# Mutating a three-helix minibinder against a Lidleunavirus DUF1064 protein

The target was a DUF1064 domain-containing protein from Lidleunavirus.

Target sequence: MWNYGKKTEYNNCKFDSLKELTFYQRFCEEYDNPESKFVVKVHPSYDIIDKFEIAPGLIFRSAKFTPDIVITDYQGNLLHVYDVKNSFTAYGVDAAAKLRFKLFTKRYGIPVECVVVKKNSFKVKVFGTTKKTEIHEFTNFKYDWKEAL

Starting binder sequence: DLFGEVLEFYSQYRQARNRAELRALAAELEQFIARAEAARARNRPRRSPAEREEDDDAIDILEYLYARIQRILQ

In silico complex, binder last:
Amino acid sequence: MWNYGKKTEYNNCKFDSLKELTFYQRFCEEYDNPESKFVVKVHPSYDIIDKFEIAPGLIFRSAKFTPDIVITDYQGNLLHVYDVKNSFTAYGVDAAAKLRFKLFTKRYGIPVECVVVKKNSFKVKVFGTTKKTEIHEFTNFKYDWKEAL
Amino acid sequence: DLFGEVLEFYSQYRQARNRAELRALAAELEQFIARAEAARARNRPRRSPAEREEDDDAIDILEYLYARIQRILQ
Repeated sequence: MWNYGKKTEYNNCKFDSLKELTFYQRFCEEYDNPESKFVVKVHPSYDIIDKFEIAPGLIFRSAKFTPDIVITDYQGNLLHVYDVKNSFTAYGVDAAAKLRFKLFTKRYGIPVECVVVKKNSFKVKVFGTTKKTEIHEFTNFKYDWKEAL
Repeated sequence: DLFGEVLEFYSQYRQARNRAELRALAAELEQFIARAEAARARNRPRRSPAEREEDDDAIDILEYLYARIQRILQ
């Protein structure tokens, strides 16, 4: 669906990779409009550690996580948190990323779904669970995130 | 670079205000895709697998965008 004159806070062109833009174009853009039941956010920022003081006047800055795409309803409830990767290997998803995912999930109660995009589908893997998670494949984001575990 | 050009086309698409702007964009996009495909064919023997994938991804994005614009205009 085409958005005559729609302006977005992320400035339409701020994708960090072609894989990220592919994921948006093929699976998300159709719902990025006021008539959709979903809200599509590109590069939203989330606090994962609040700023804190360890002594008077000694303040540490907050830590943030910026997923690539977030899907919510109009009440702001998180439905999906996507981070687009080239692969699920250690080159694609490093330890620092996994730590940020864990901190995000602990605070917001929803996993980060790592995505490896394909032309007509996308693969999802969640890291850091106590049970072995498998790679799942979807053609849309209308599934419940628990199905990607 | 090719990634920057893809982002510029997407920006123009998202900001287009009427069908005339979309037609102009589609015409420019068609010519650019033809040039990008020709360049890809010339350069492919010297491109790494990762570079070939980037080239393919860029062209795929633009082709999909072109098809979408054509559906809107039809």

All structures and changes in binding described here were predicted by computation, and none was checked by experiment.

## Helix 1 and its neighbors

The first variant combined F3L and Q15N in the binder's helix 1 with E63T in helix 3. F3 had rested against the target's D16, S17 and L18, while Q15 and E63 had no lasting contact. The trio was predicted to strengthen binding. L3 kept S17 and L18, N15 grazed the target's K7 and T8, and T63 stayed clear. Elsewhere, the binder's E54 reached L18, and its Y13 left the target's W2. A smaller hydrophobe may have fitted better beside L18, although no mutation was tested alone. This variant became the parent sequence, the design on which further mutations were made.

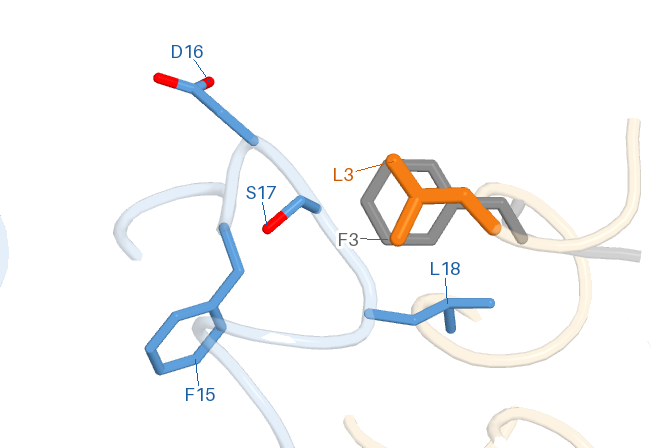
F3L near the target's F15, D16, S17 and L18, with the old side chain in gray, the new one in orange and target residues in blue. Here and below, any dashes link polar atoms that lie close in one sampled model; the discussion ignores those that don't recur across predictions.

Next came R14L in helix 1 and Y64I in helix 3. R14 had brushed several target residues, including Y10, Y24 and D32, and Y64 had leaned on Q25 and R26. The modelled interaction got weaker. L14 settled against the target's K6 and Y10, I64 touched only Q25, and the binder's D60 formed a salt bridge with R26. Removing a positive charge near the acidic D32 may have cost more than these contacts returned.

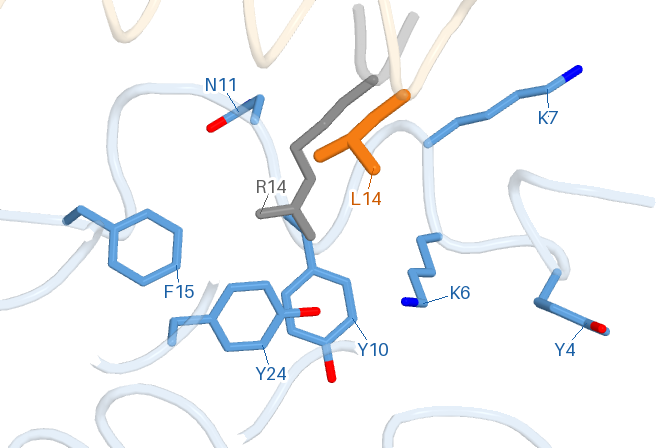
R14L among the target's Y4, K6, K7, Y10 and Y24.

The third variant paired Y13F in helix 1 with L22Y in helix 2. Both original residues had lain against the target's Y4, and L22 also met W2. Binding was predicted to weaken greatly. The binder shifted, and neither new ring held a steady contact. The lost hydroxyl or the extra bulk at position 22 could have disturbed the fit against these aromatic residues.

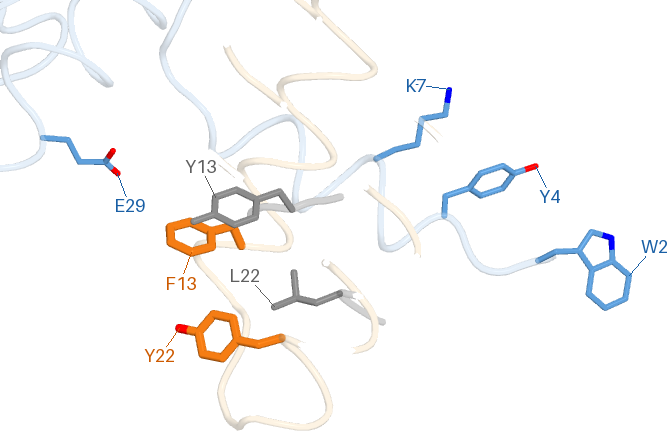
Y13F and L22Y with the target's W2, Y4, K7 and E29.

L7F and S11D both fell in helix 1, where L7 had touched the target's F15 and S11 had no regular partner. This pair was predicted to be very harmful. The binder moved, with F7 now against the target's Y10 and L21 and making a backbone hydrogen bond to that tyrosine. D11 found no partner, and the binder's L3, E53 and E54 lost their contacts with S17, K19 and L18, respectively. The larger ring may have gained its contacts by displacing the rest of the interface.

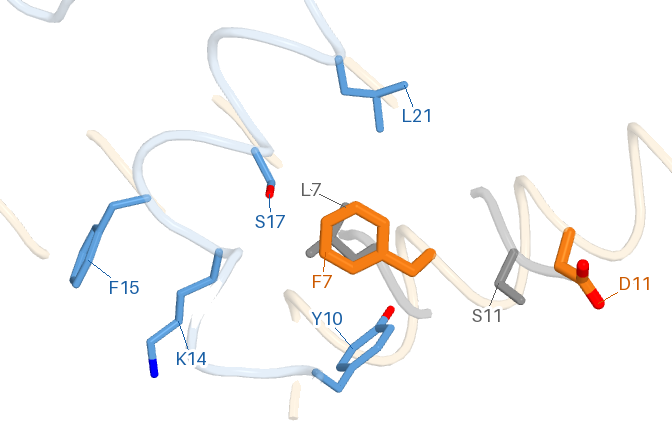
L7F and S11D beside the target's Y10, F15, S17 and L21.

V6L lengthened a helix 1 side chain that sat against the target's L18, and E53D shortened a helix 3 residue that formed a salt bridge with K19. The modelled interaction became far weaker, and the binder could not be placed reliably. Crowding at L18 and a carboxylate too short to reach K19 were both plausible causes.

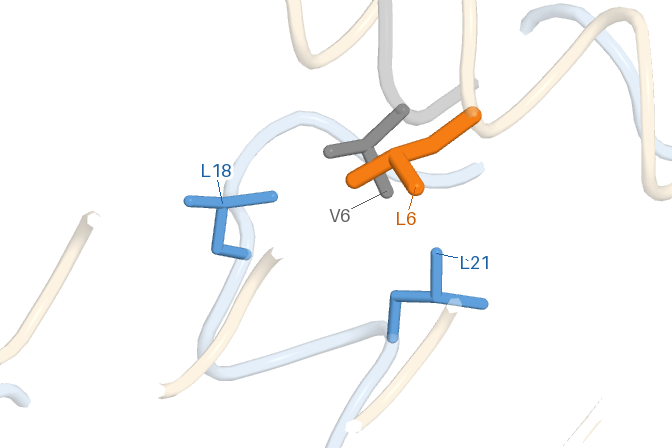
V6L next to the target's L18 and L21.

Y13F returned, this time with D60E in helix 3. Y13 had contacted the target's Y4, and D60 had only skimmed R26. Although chemically conservative, the mutations were predicted to weaken binding sharply, and no dependable arrangement emerged. Two poor results with Y13F suggested a role for the hydroxyl, but the contacts did not reveal one.

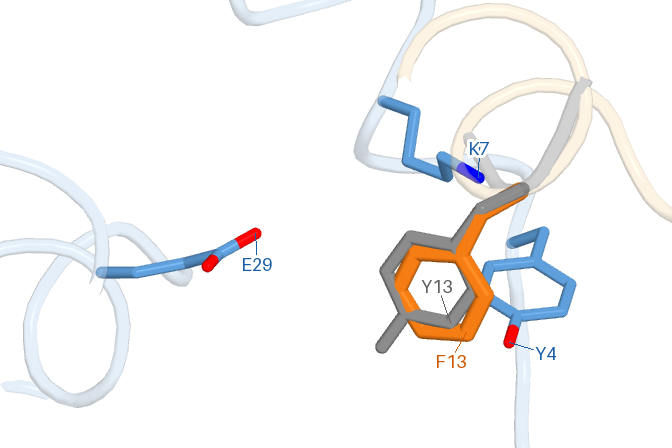
Y13F laid onto the parent's pose, with the target's Y4, K7 and E29.

The seventh variant put two asparagines into helix 1, V6N and R14N. These replaced the valine against the target's L18 and the arginine lying loosely near Y24 and D32. A large loss of binding was predicted, with the binder's position left uncertain. Asparagine offers little to a leucine surface, lacks arginine's reach and charge, and tends to destabilize helices, so either mutation could have contributed.

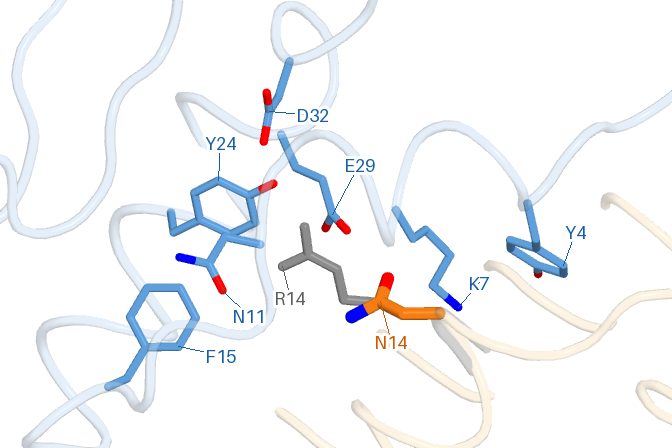
R14N superimposed on the parent's pose, near the target's Y4, K7, Y24, E29 and D32.

## Helix 3 and the target's helical face

E54D, D60N and Y64I all lay along helix 3. E54 had touched the target's L18, D60 had grazed R26, and Y64 had covered Q25 and R26. Together they were predicted to be harmless, leaving binding about the same, and the parent sequence was kept. D54 still met L18, N60 lightly touched Q25 and R26, and I64 retained Q25. These positions apparently had some latitude, though the neutral N60 could not form the salt bridge seen earlier with Y64I.

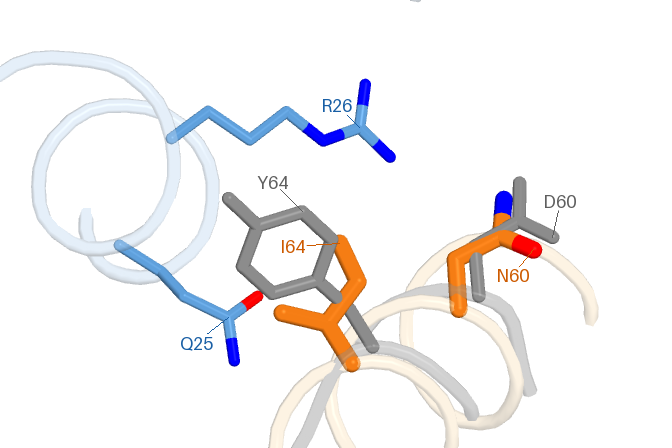
Y64I and D60N facing the target's Q25 and R26.

R14Y was then combined with I61S. R14 had only light contacts, whereas I61, in helix 3, nestled against the target's L18 and L21 and made a backbone hydrogen bond with Q25. The modelled interaction got much weaker, and no trustworthy complex was found. Serine probably left the target's leucines poorly covered, although losing the arginine may also have mattered.

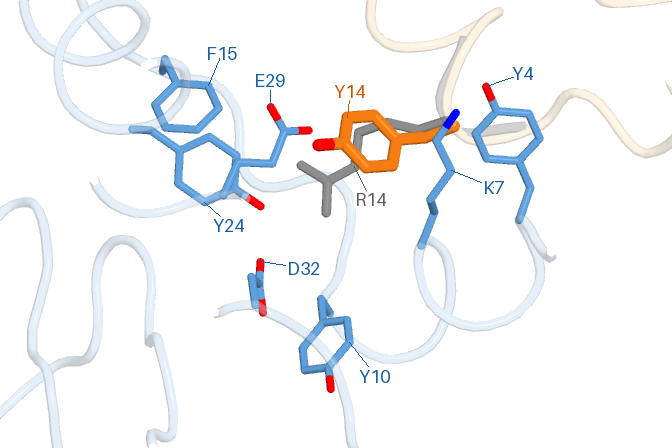
R14Y overlaid on the parent's pose, among the target's Y4, Y10, F15, Y24 and E29.

## Around the target's N-terminal region

The tenth variant carried L7F, R14Q and, in helix 2, R19E. L7 had rested on the target's F15, R14 had brushed Y24 and its surroundings, and R19 had just reached W2. The set was predicted to be severely harmful. F7 moved to S17, L18 and L21, while Q14 and E19 made only glancing contacts. The binder's L3, E53 and E54 lost the same partners as in the earlier L7F variant, which pointed toward the bulky ring as a shared cause.

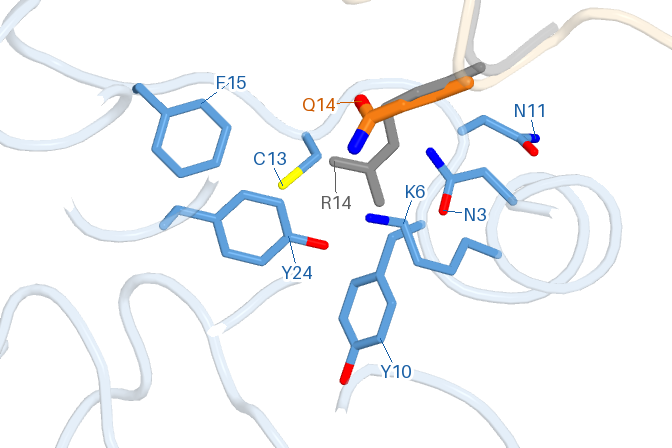
R14Q with the target's N3, K6, Y10, F15 and Y24.

N15K, A16W and Y64F came next. N15 had skimmed the target's K7 and T8, A16 sat against W2 from the loop after helix 1, and Y64 lay on Q25 and R26. These mutations were predicted to weaken binding. Neither K15 nor W16 kept a steady contact, and F64 held only Q25. Tryptophan may have been too large for the alanine's place, and a lysine near the target's K7 may have been repelled.

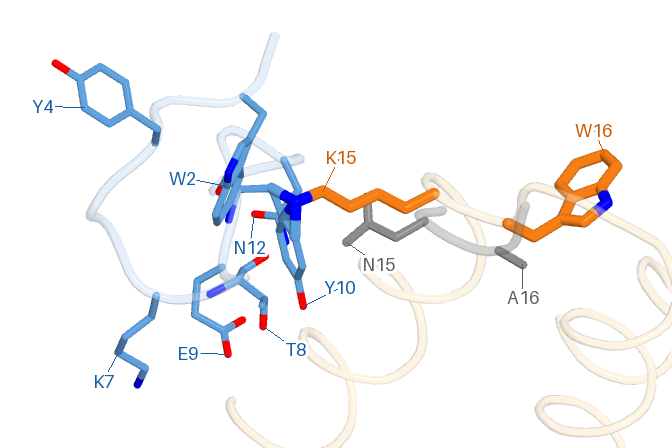
N15K and A16W near the target's W2, Y4, K7 and T8.

L22S in helix 2 and I72L in helix 3 changed two residues that touched the target's W2, with L22 also meeting Y4. Predicted binding fell steeply, and the binder had no well-defined placement. Serine removed most of the hydrophobic surface at position 22, making it the likelier cause, but the altered branching at 72 could not be excluded.

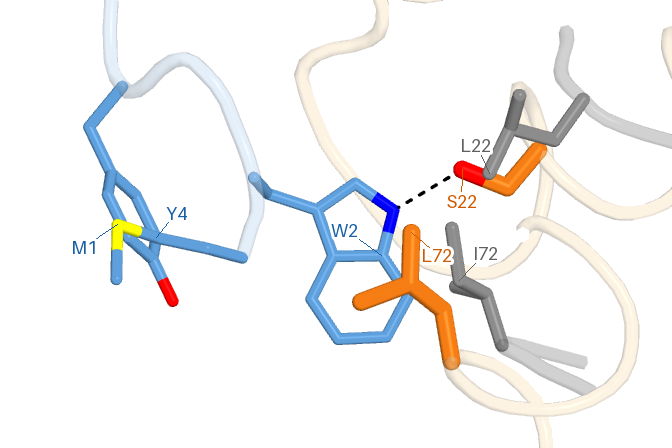
L22S and I72L around the target's M1, W2 and Y4.

A16R and Y64D introduced charges where alanine had met the target's W2 and tyrosine had met Q25 and R26. The modelled interaction weakened drastically, leaving the geometry unresolved. Aspartate might seem a natural partner for R26, but it offers little packing surface and is unfavorable within a helix. Arginine may also have crowded the loop.

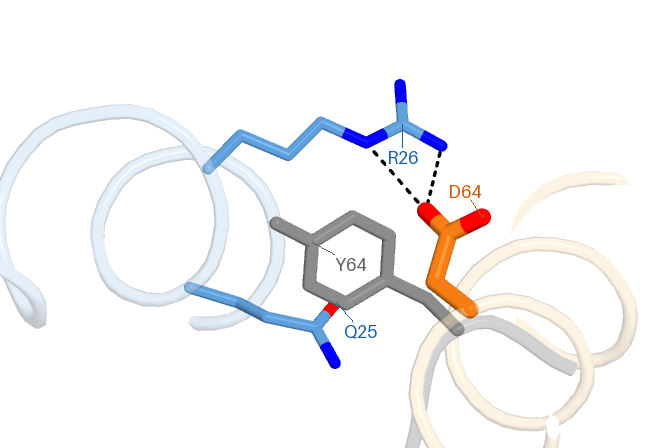
Y64D opposite the target's Q25 and R26.

## The surface around L21 and Q25

L22M was tried with I61S, altering the leucine against the target's W2 and Y4 and the isoleucine against L18 and L21. This combination was predicted to be highly harmful and gave no credible bound structure. Methionine preserved hydrophobic character, so suspicion fell more on the serine, though both positions had appeared in poor variants before.

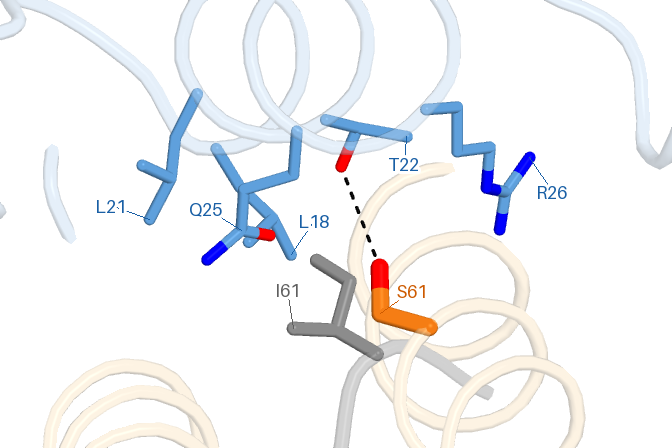
I61S facing the target's L18, L21, T22 and Q25.

Y64I was then paired with its helix 3 neighbor L65A. Y64 had spanned the target's Q25 and R26, while L65 only grazed Q25. The modelled interaction got stronger, and this variant became the new parent sequence. I64 lay against Q25, A65 still brushed it, and the binder's D60 formed a salt bridge with R26. Removing the ring may have freed R26 to pair with D60. That bridge had also appeared in the weaker variant with R14L, so it did not guarantee a gain, and L65A may have contributed.

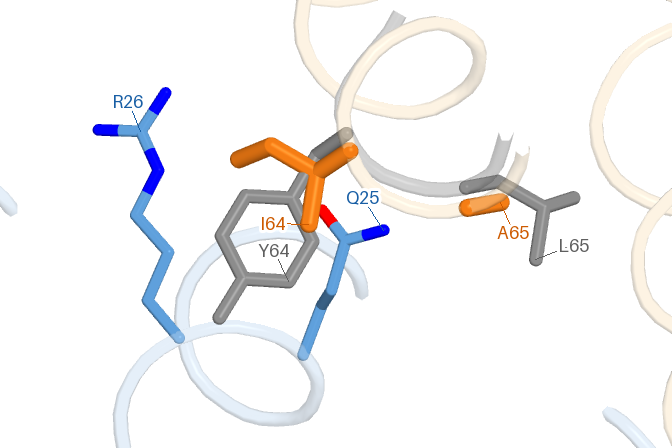
Y64I and L65A beside the target's Q25 and R26.

The new parent received A16F and I61T. A16 now lightly touched the target's W2, N3 and Y4, and I61 still lay against L18 and L21. Binding was predicted to become far weaker, with no reliable placement. Threonine keeps isoleucine's branching but is smaller and polar, which probably suited the leucines poorly. Phenylalanine was also another large replacement at position 16.

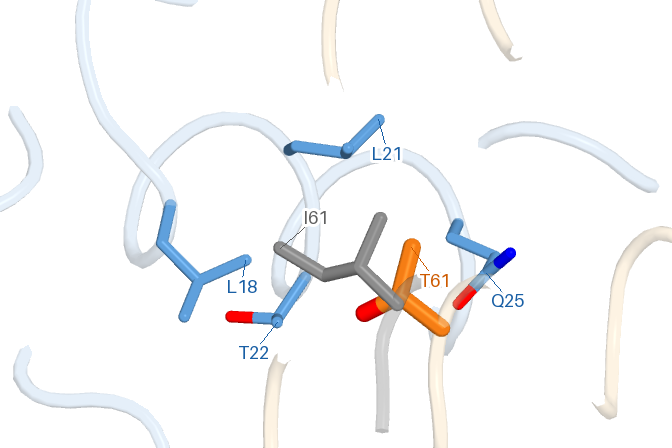
I61T with the target's L18, L21, T22 and Q25.

Y10R in helix 1 came with the reversal I64Y. The binder's Y10 had lain across the target's L21, Q25 and E29 and hydrogen-bonded to E29, while I64 touched Q25. The pair was predicted to weaken binding severely, and the complex could not be modelled with confidence. Earlier designs had held their place with Y64, so Y10R was the stronger suspect. Arginine could in principle pair with E29, but would not reproduce the ring's fit against L21.

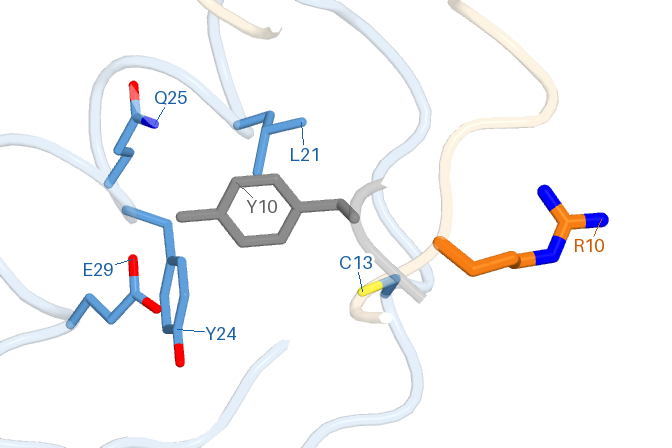
Y10R laid onto the parent's pose, with the target's L21, Y24, Q25 and E29.

Another variant combined the reversals N15Q and I64Y with E37R in helix 2. Neither N15 nor E37 had a steady target contact in this parent, and I64 rested on Q25. The modelled interaction became weaker. Q15 grazed the target's Y10 and N11, R37 stayed clear, and Y64 again covered Q25 and R26. The binder lost both the D60 salt bridge to R26 and the hydrogen bond from R68 to the Q25 backbone. This fitted the idea that tyrosine obstructed nearby polar contacts, without isolating its effect.

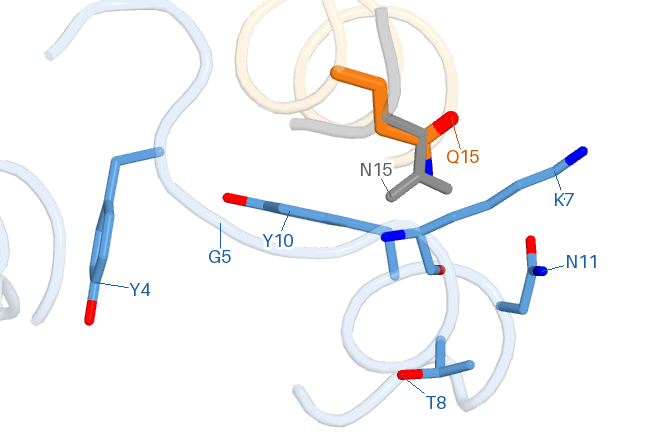
N15Q near the target's Y4, K7, T8, Y10 and N11.

## The interface as a whole

The best design carried F3L, Q15N, E63T, Y64I and L65A. It was predicted to bind far more strongly than the starting design, and its interface was modelled with confidence.

Final binder sequence: DLLGEVLEFYSQYRNARNRAELRALAAELEQFIARAEAARARNRPRRSPAEREEDDDAIDILTIAYARIQRILQ

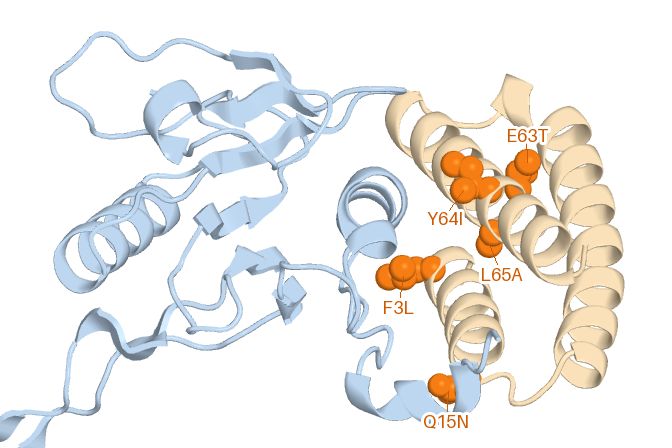
The final complex, with the target in pale blue, the binder in pale orange and the side chains that differ from the start as orange spheres.

The predictions favored compact hydrophobic side chains on the target's F15, L18 and L21, supplied by the binder's L3, V6, L7 and I61. They also favored tyrosine at binder position 10, covering L21 and hydrogen-bonding to E29, and aliphatic residues at 22 and 72 against the target's W2.

Around these contacts, the favored charges complemented the target. The binder's E53 and D57 paired with K19, D60 with R26, and R14 and R68 with E29. Isoleucine at 64, alongside alanine at 65, kept contact with Q25 and appeared to leave R26 available.

The predictions argued against phenylalanine at binder positions 7 or 13, large residues at 16, small polar residues at 61, and replacing V6, Y10, R14 or L22. Because mutations always came in combination, these cautions remained inferences, best supported where several variants agreed.